Reshaping a minibinder against a relaxase domain

The surface that this binder covered was a stretch of helix and the loops beside it, on a relaxase/mobilization nuclease domain-containing protein from Oscillospiraceae. The helix displayed leucines, a valine, glutamines and a tryptophan, while the loops added a phenylalanine, threonines and several acidic side chains. The binder, a helical minibinder of 86 residues, lay against this surface with its first and third helices.

Target sequence: MPCLKIVPESYVNSDALDCLVHKYIYPKSHTIGGLSVDPAHAAEQMKLVKQLWYKENGSQLLHFILAFSPWESERIKSAGELMPLAYDICSYFAEDYQIIFGVHCSRTRLWHIHFVVNSVSFTTGERLLRKNSIYLALKYHIQSCLPDGRSIPIYYN

Starting binder sequence: MKKKKKMRKMQKKRMKKQFDKFAKKIRKLRKRLKKDNDEGVLEEFEELYDEIVEFSDEYGEESSPEFKFLTKMMKKIIKKLRKRNK

This is the structural model for those sequences.
């Protein structure tokens, strides 16, 4: 079964989006996607939303990962197989928050999907709350996107 | 060559200034929405959207990617506000 990992870093540096997107997501991913943002210009467009709402400081993003087990990774033949699931997961945020993802297969052939959500809503200007009730709701949404509604473990580290 | 680069820089500066003006108007409308459920706020968002589209069209292809994104974002804001007024 896959697991949900919430990356605990606060991402408060003004260059956090540029670093994560341009130095990690783009070069490491087999394929990328996004909702409410052009994935090829994600860092720029997310920063425009912060500029629009005058909220360029503070936490810049939420970073979470869906990681597949070795058994599941053996049965995934390409990044393309994970794209529908990635988009379904994005739909949890996309009505109010920009989100991108990158599908990556590690050196040990373990598949995972990195998701990056803007900390500022493009529709309301509200900051994304980093609290357990939000993460639990995300977990249940991801479970609804999986076959048979499988329960997944959640890690906050 | 240098004349073309200088023209782009001036246009980019004007675009940023106009973007900031529109952003200020959007934030003011959002504050009014928080204060009360004025049905007129939705109409003002729609009027502002039309103003942004007119500005963007005035520049045609020269309109910056920022303004094309802004118009898409405004459409989503308006759609969400219309849903709230059920």
């Amino acid at each position: 079964m896959p697991c949900l990992k919430i990356v605990p870093e606060s991402y408060v540096n003004s260059d956090a989006l540029d670093c994560l997107v341009h130095k990690y997501i783009y070069p490491k991913s087999h394929t990328i996607g996004g909702l409410s943002v052009d994935p090829a210009h994600a860092a720029e467009q997310m920063k425009l939303v912060k500029q629009l709402w005058y909220k360029e400081n503070g936490s810049q993003l939420l970073h979470f990962i869906l990681a597949f087990s070795p058994w599941e990774s053996e049965r995934i033949k390409s990044a393309g197989e994970l794209m529908p699931l990635a988009y379904d997961i994005c739909s949890y945020f996309a009505e109010d928050y920009q989100i991108i993802f990158g599908v990556h297969c590690s050196r040990t052939r373990l598949w995972h999907i990195h998701f990056v959500v803007n900390s500022v809503s493009f529709t309301t200007g509200e900051r994304l709350l980093r609290k357990n009730s939000i993460y639990l709701a995300l977990k249940y949404h991801i479970q609804s996107c999986l076959p048979d509604g499988r329960s997944i473990p959640i890690y906050y580290n | 060559m240098k004349k073309k680069k200088k023209m782009r820089k001036m246009q980019k500066k004007r675009m940023k200034k106009q973007f900031d003006k529109f952003a200020k108007k959007i934030r003011k409308l959002r504050k009014r929405l928080k204060k009360d459920n004025d049905e007129g706020v939705l109409e003002e968002f729609e009027e502002l959207y039309d103003e942004i589209v007119e500005f963007s069209d005035e520049y045609g292809e020269e309109s910056s990617p920022e303004f094309k994104f802004l118009t898409k974002m405004m459409k989503k804001i308006i759609k969400k506000l219309r849903k709230r007024n059920k």

Every structure and outcome here came from computational prediction, and none was measured in an experiment. A script chose the substitutions, and each mutant was built on the running best and compared with it.

The first mutant carried A23->S in the binder's first helix, where alanine rested against the target's L52. It was a poorer predicted binder. No reliable pose emerged, but a plausible reason is that a hydroxyl is costly to bury against a leucine, whose side chain offers no hydrogen bond.

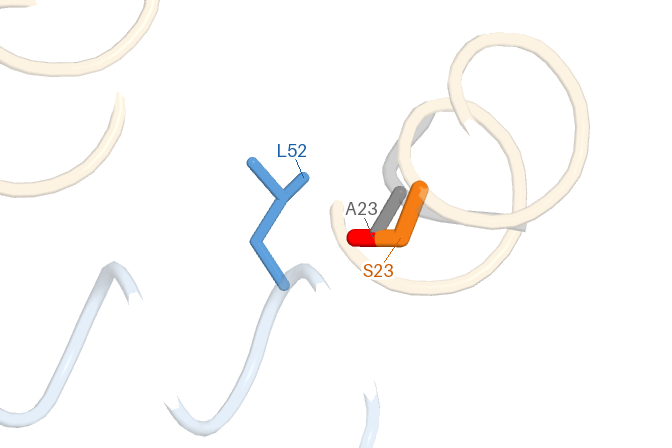
A23->S beside the target's L52, with the old side chain in gray, the new one in orange and the target residue in blue. Here and below, any dashes link polar atoms that lie close in one sampled model; the text follows the consensus of the predictions, so the two can differ.

K16->D reversed the charge of a first-helix lysine that only grazed the target's Q51. This was expected to reduce affinity, and the binder could not be placed with confidence. So faint a contact explains little, though a negative charge may be unwelcome here.

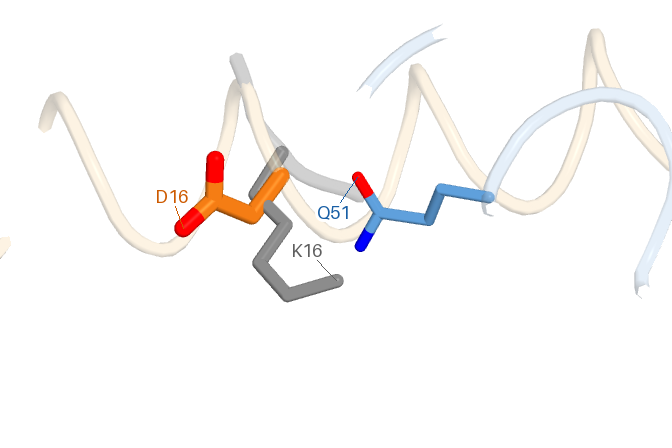
K16->D shown with the target's Q51.

Next, R27->T and E66->L came together. In the first helix, R27 donated a hydrogen bond to the backbone of the target's L52 and lay against its W53 and Y54. In the third, E66 touched the target's L48. The mutant was a far poorer predicted binder, with no dependable pose. Threonine is probably too short to replace arginine's contacts, although the two substitutions could not be judged separately.

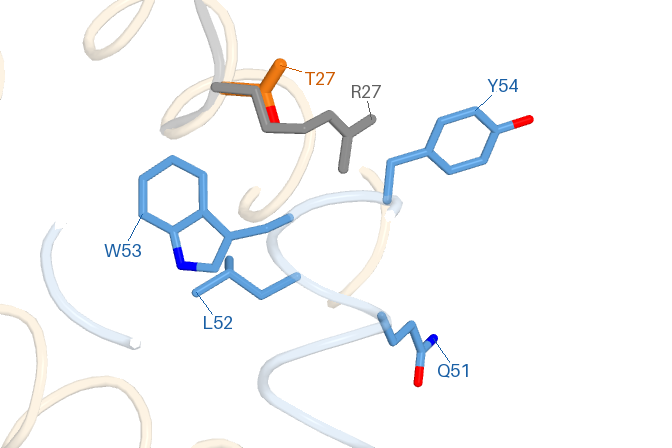
R27->T laid onto the earlier design's pose, with the target's Q51, L52, W53 and Y54.

I26->H and I77->Y replaced two isoleucines, one in the first helix against the target's L52 and W53, the other in the third against its T123. Predicted affinity fell sharply, and the arrangement of the complex became uncertain. Histidine may have been too polar for its hydrophobic neighbors, tyrosine too bulky, or both.

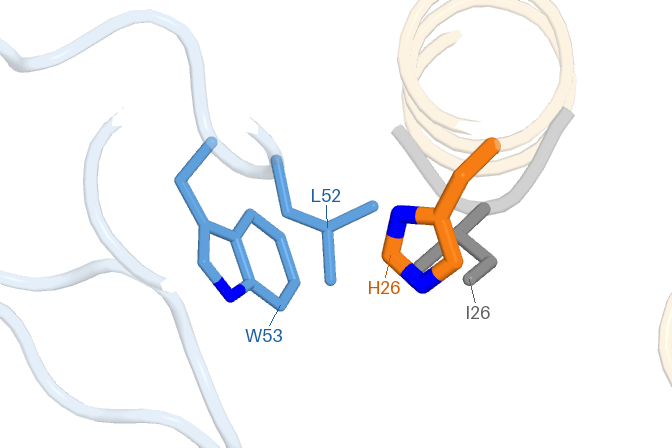
I26->H next to the target's L52 and W53.

K83->W put a large aromatic ring near the end of the third helix, where lysine had made no lasting contact with the target. The result was a poorer predicted binder. It had no trustworthy pose, and the contacts do not explain the loss.

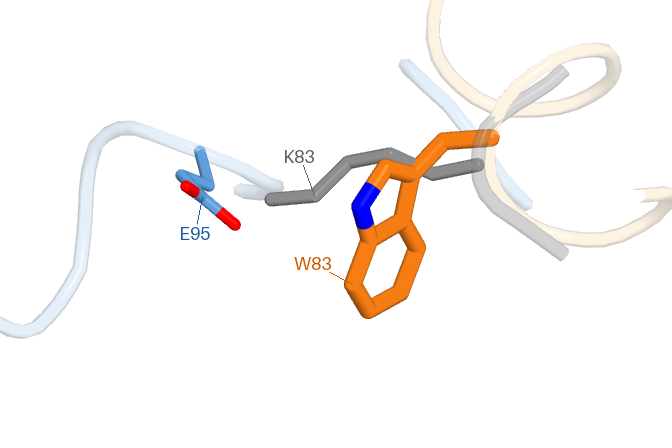
K83->W shown with the target's E95.

F69->T changed a third-helix phenylalanine that sat against the target's Q45 and V49. The substitution was expected to reduce affinity greatly, and it left the binder's placement unresolved. A small, partly polar threonine presumably could not cover the surface that the ring had covered.

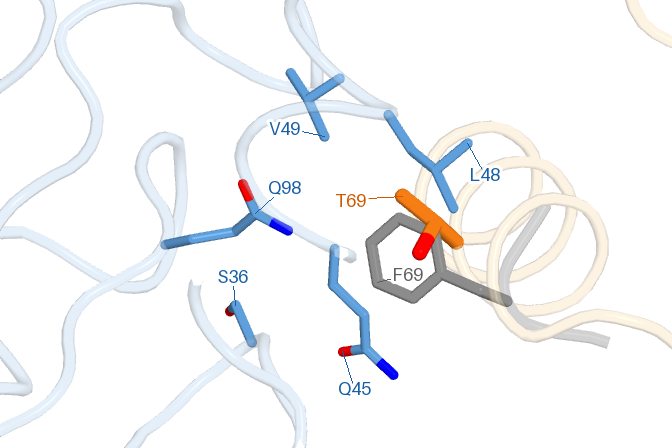
F69->T laid onto the earlier design's pose, with target residues including Q45, L48 and V49.

With the starting design still the running best, E66->I replaced the glutamate that leaned on the target's L48. This mutant was a better predicted binder and became the running best. The new isoleucine only brushed L48, while the binder's F19 gained a contact with the target's L52. The benefit may have come from removing a charge at the edge of a hydrophobic patch, more than from any packing by isoleucine itself.

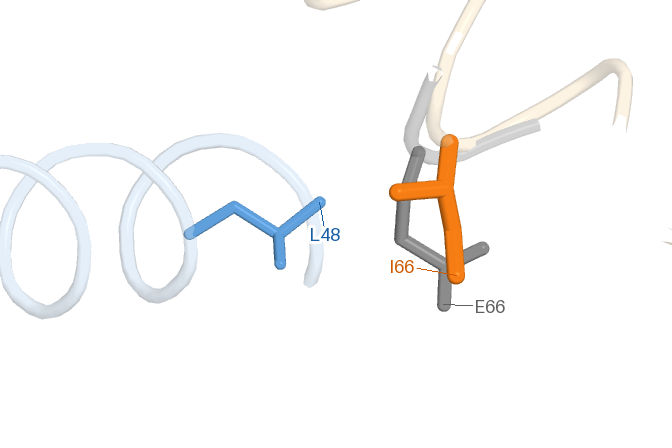
E66->I beside the target's L48.

A23->S was then tried on this new background, again replacing the alanine against the target's L52. Once more it was expected to reduce affinity. This time the pose could be read: serine still touched L52, and the binder's R30 gained a hydrogen bond to the backbone of the target's T124. That bond apparently did not make up for placing a polar group against leucine.

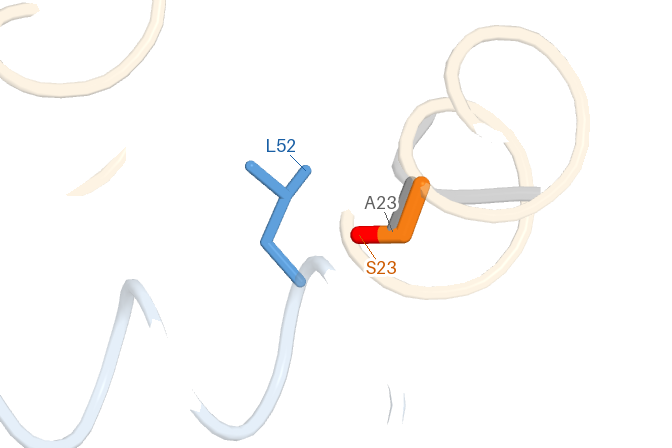
A23->S in the binder carrying I66, shown with the target's L52.

A23->M enlarged the same alanine facing the target's L52, while R30->E reversed the charge of a first-helix arginine lying on the target's W53 and T124. Together they made a far poorer predicted binder that found no convincing pose. Methionine may have crowded a tight spot, and glutamate may have lost arginine's packing while bringing negative charge toward the target's E126. Either could account for the result.

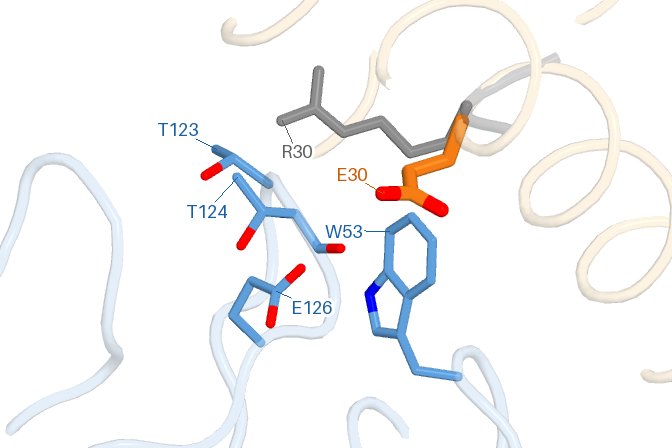
R30->E laid onto the earlier design's pose, with the target's W53, T123, T124 and E126.

P65->R and K83->R placed arginines toward opposite ends of the third helix, where neither old residue touched the target consistently. The pair was expected to enhance affinity, and both joined I66 in the running best. Neither arginine made a steady contact in this mutant, so the contacts give no direct explanation. Attraction to acidic target residues or an effect of removing proline from the helix is possible, but neither substitution can be credited alone.

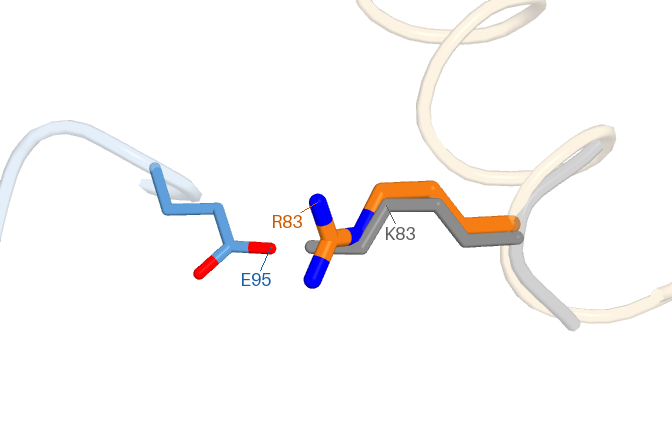
K83->R shown with the target's E95.

R27->K kept the positive charge at the binder position that hydrogen-bonded to the backbone of the target's L52 and rested on its W53 and Y54. Predicted affinity dropped steeply, and no reliable pose remained. Charge alone thus seemed insufficient. Arginine ends in a flat guanidinium group that can donate hydrogen bonds while lying against aromatic rings, a combination that lysine reproduces poorly.

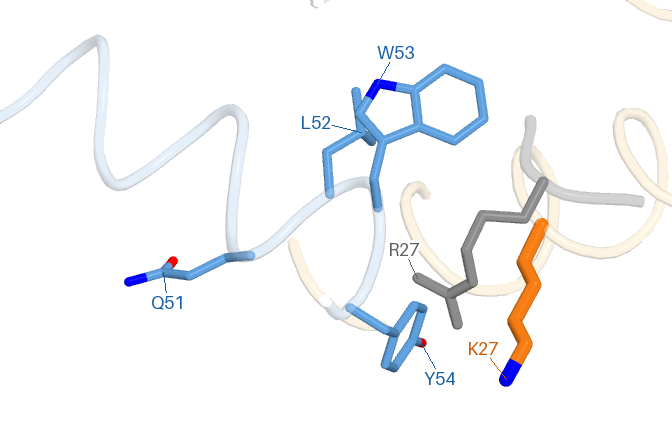
R27->K among the target's Q51, L52, W53 and Y54.

R27->S shortened that same arginine, and F69->I replaced the ring that now covered the target's Q45, L48 and V49. This was a far poorer predicted binder, whose position on the target was uncertain. Both substitutions removed side chains that had been sensitive to single changes, so both may have contributed.

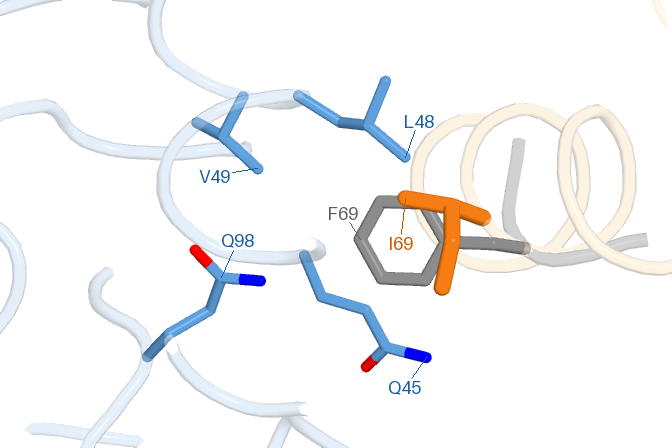
F69->I laid onto the earlier design's pose, with the target's Q45, L48, V49 and Q98.

Another mutant combined F19->R with K76->M. In the first helix, F19 nestled against the target's L48, Q51 and L52. In the third, K76 hydrogen-bonded to the target's S36 and lay along its F122. The combination was expected to reduce affinity greatly and gave no dependable pose. Putting a charge among leucines is a likely cost, as is losing lysine's hydrogen bond, but their shares are unknown.

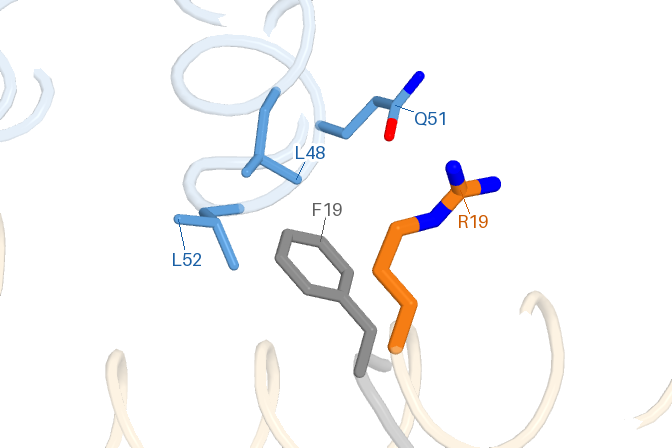
F19->R beside the target's L48, Q51 and L52.

K34->L changed a lysine late in the first helix that by then only skimmed the target's E126. The mutant was a far better predicted binder, and L34 was carried forward in the running best. Leucine itself made no persistent target contact. Elsewhere, the binder's D20 gained a hydrogen bond to the target's Q51 and its I77 gained packing on the target's W53, while its I26 lost contact with W53 and its K76 lost the bond to the target's S36. Leucine may have steadied the helix or shifted how it sat, though these exchanges do not clearly explain so large a gain.

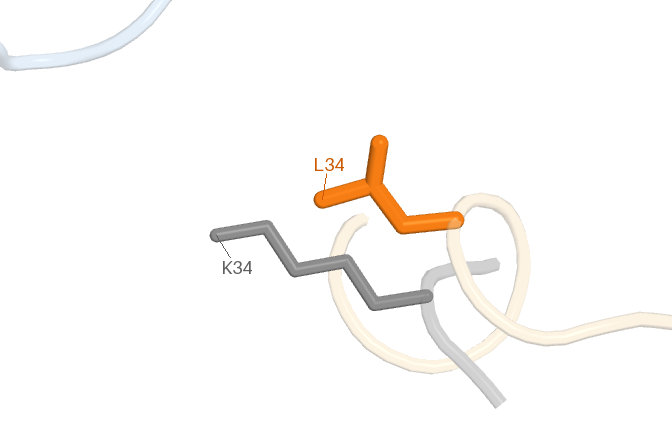
K34->L with the old binder laid onto the new pose, and no target residue near enough to be drawn.

S56->A altered the binder's second helix, at a serine with no regular contact with the target. Predicted affinity was essentially unchanged, so the running best kept serine. Alanine made no steady contact either, as would suit a position away from the interface.

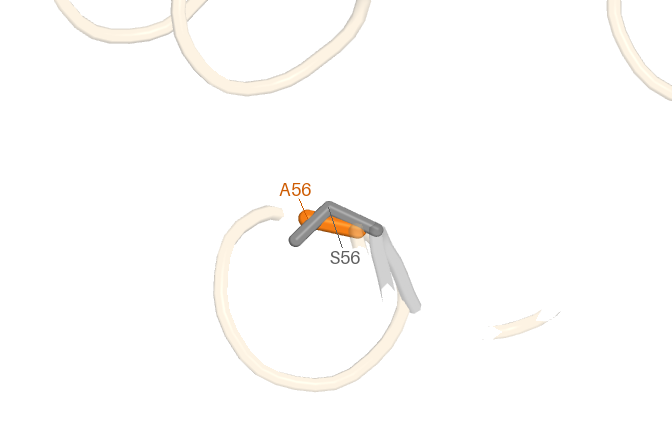
S56->A, with no target residue close enough to appear.

F69->L exchanged the ring on the target's Q45, L48 and V49 for a smaller hydrophobic side chain. It produced a poorer predicted binder. Leucine kept Q45 and L48 but no longer reached V49. The binder's I26 regained the target's W53, but its D20 lost the hydrogen bond to the target's Q51. Other contacts present in the running best also disappeared: a salt bridge from binder R65 to target E44, and packing of binder L70 on target L52. Together with the threonine and isoleucine mutants, this suggests that the site needs the ring's size and shape as well as its hydrophobicity.

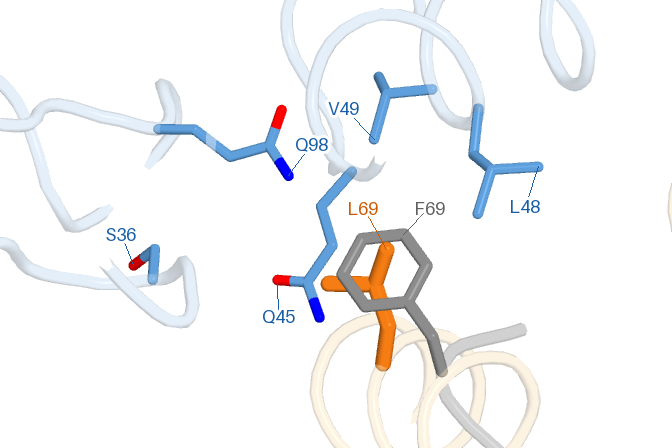
F69->L with target residues including Q45, L48 and V49.

K16->Y returned to the first-helix lysine, which now lightly touched the target's Q51 and E56. The mutant was neither a better nor a poorer predicted binder, and it was not kept. Tyrosine made only glancing contact with the target's L48 and Q51, probably too little to matter.

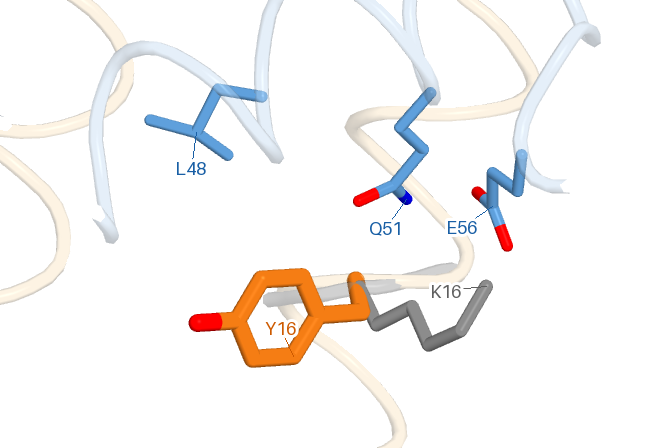
K16->Y near the target's L48, Q51 and E56.

K16->M put a flexible hydrophobic chain in place of the same lysine, at the fringe of the target's Q51 and E56. Expected affinity again stayed about level, and lysine remained. Like tyrosine, methionine just grazed the target's L48 and Q51. Since both neutral replacements were tolerated, the earlier loss with aspartate may reflect its negative charge or its low preference for helices, although it was tried on a different background.

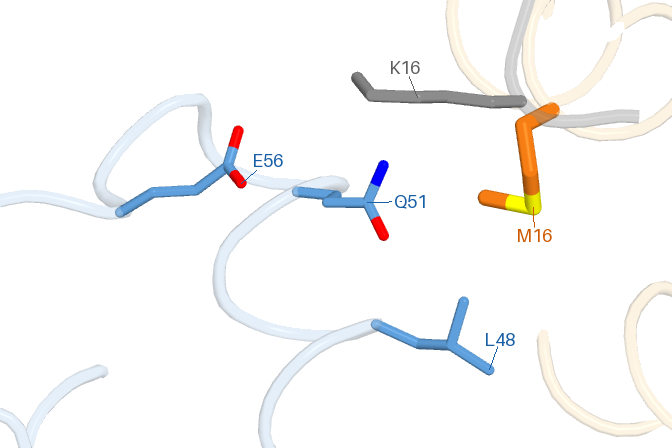
K16->M near the target's L48, Q51 and E56.

The overall best design carried K34->L, P65->R, E66->I and K83->R, and it was a far better predicted binder than the start.

Final binder sequence: MKKKKKMRKMQKKRMKKQFDKFAKKIRKLRKRLLKDNDEGVLEEFEELYDEIVEFSDEYGEESSRIFKFLTKMMKKIIKKLRRRNK

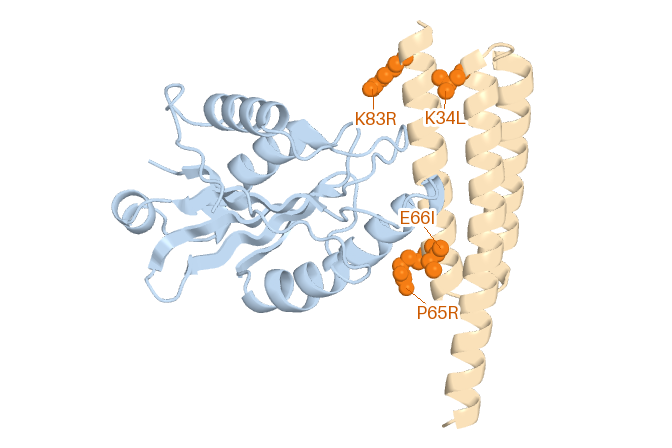
The whole final complex, with the target in pale blue, the binder in pale orange and the side chains that differ from the start as orange spheres.

Against this target, the predictions favored close hydrophobic cover of the helix bearing L48, V49, L52 and W53. The binder supplied it through F19, A23 and I26 on its first helix and I66, F69, L70 and I77 on its third. Single substitutions supported phenylalanine at 69, alanine over serine at 23 and isoleucine over glutamate at 66. They also supported arginine at 27, where it bonded to the backbone of the target's L52 and lay against W53. The cases for the binder's F19, I26, R30, K76 and I77 were less direct, resting on their contacts and on paired substitutions.

Around that center, the favored design used long side chains: binder M73 and K76 lay on target F122, and binder R30 on target W53 and T124. Positive charges met the acidic rim, with modelled salt bridges from binder R65 to target E44, binder K80 to target E95 and D96, and binder R83 to target E95. Leucine at binder position 34 was strongly favored despite having no steady contact of its own. The predictions argued against putting polar groups on the hydrophobic patch, shrinking the binder's F69, replacing its R27 even with lysine, and placing aspartate at its position 16 or tryptophan at 83.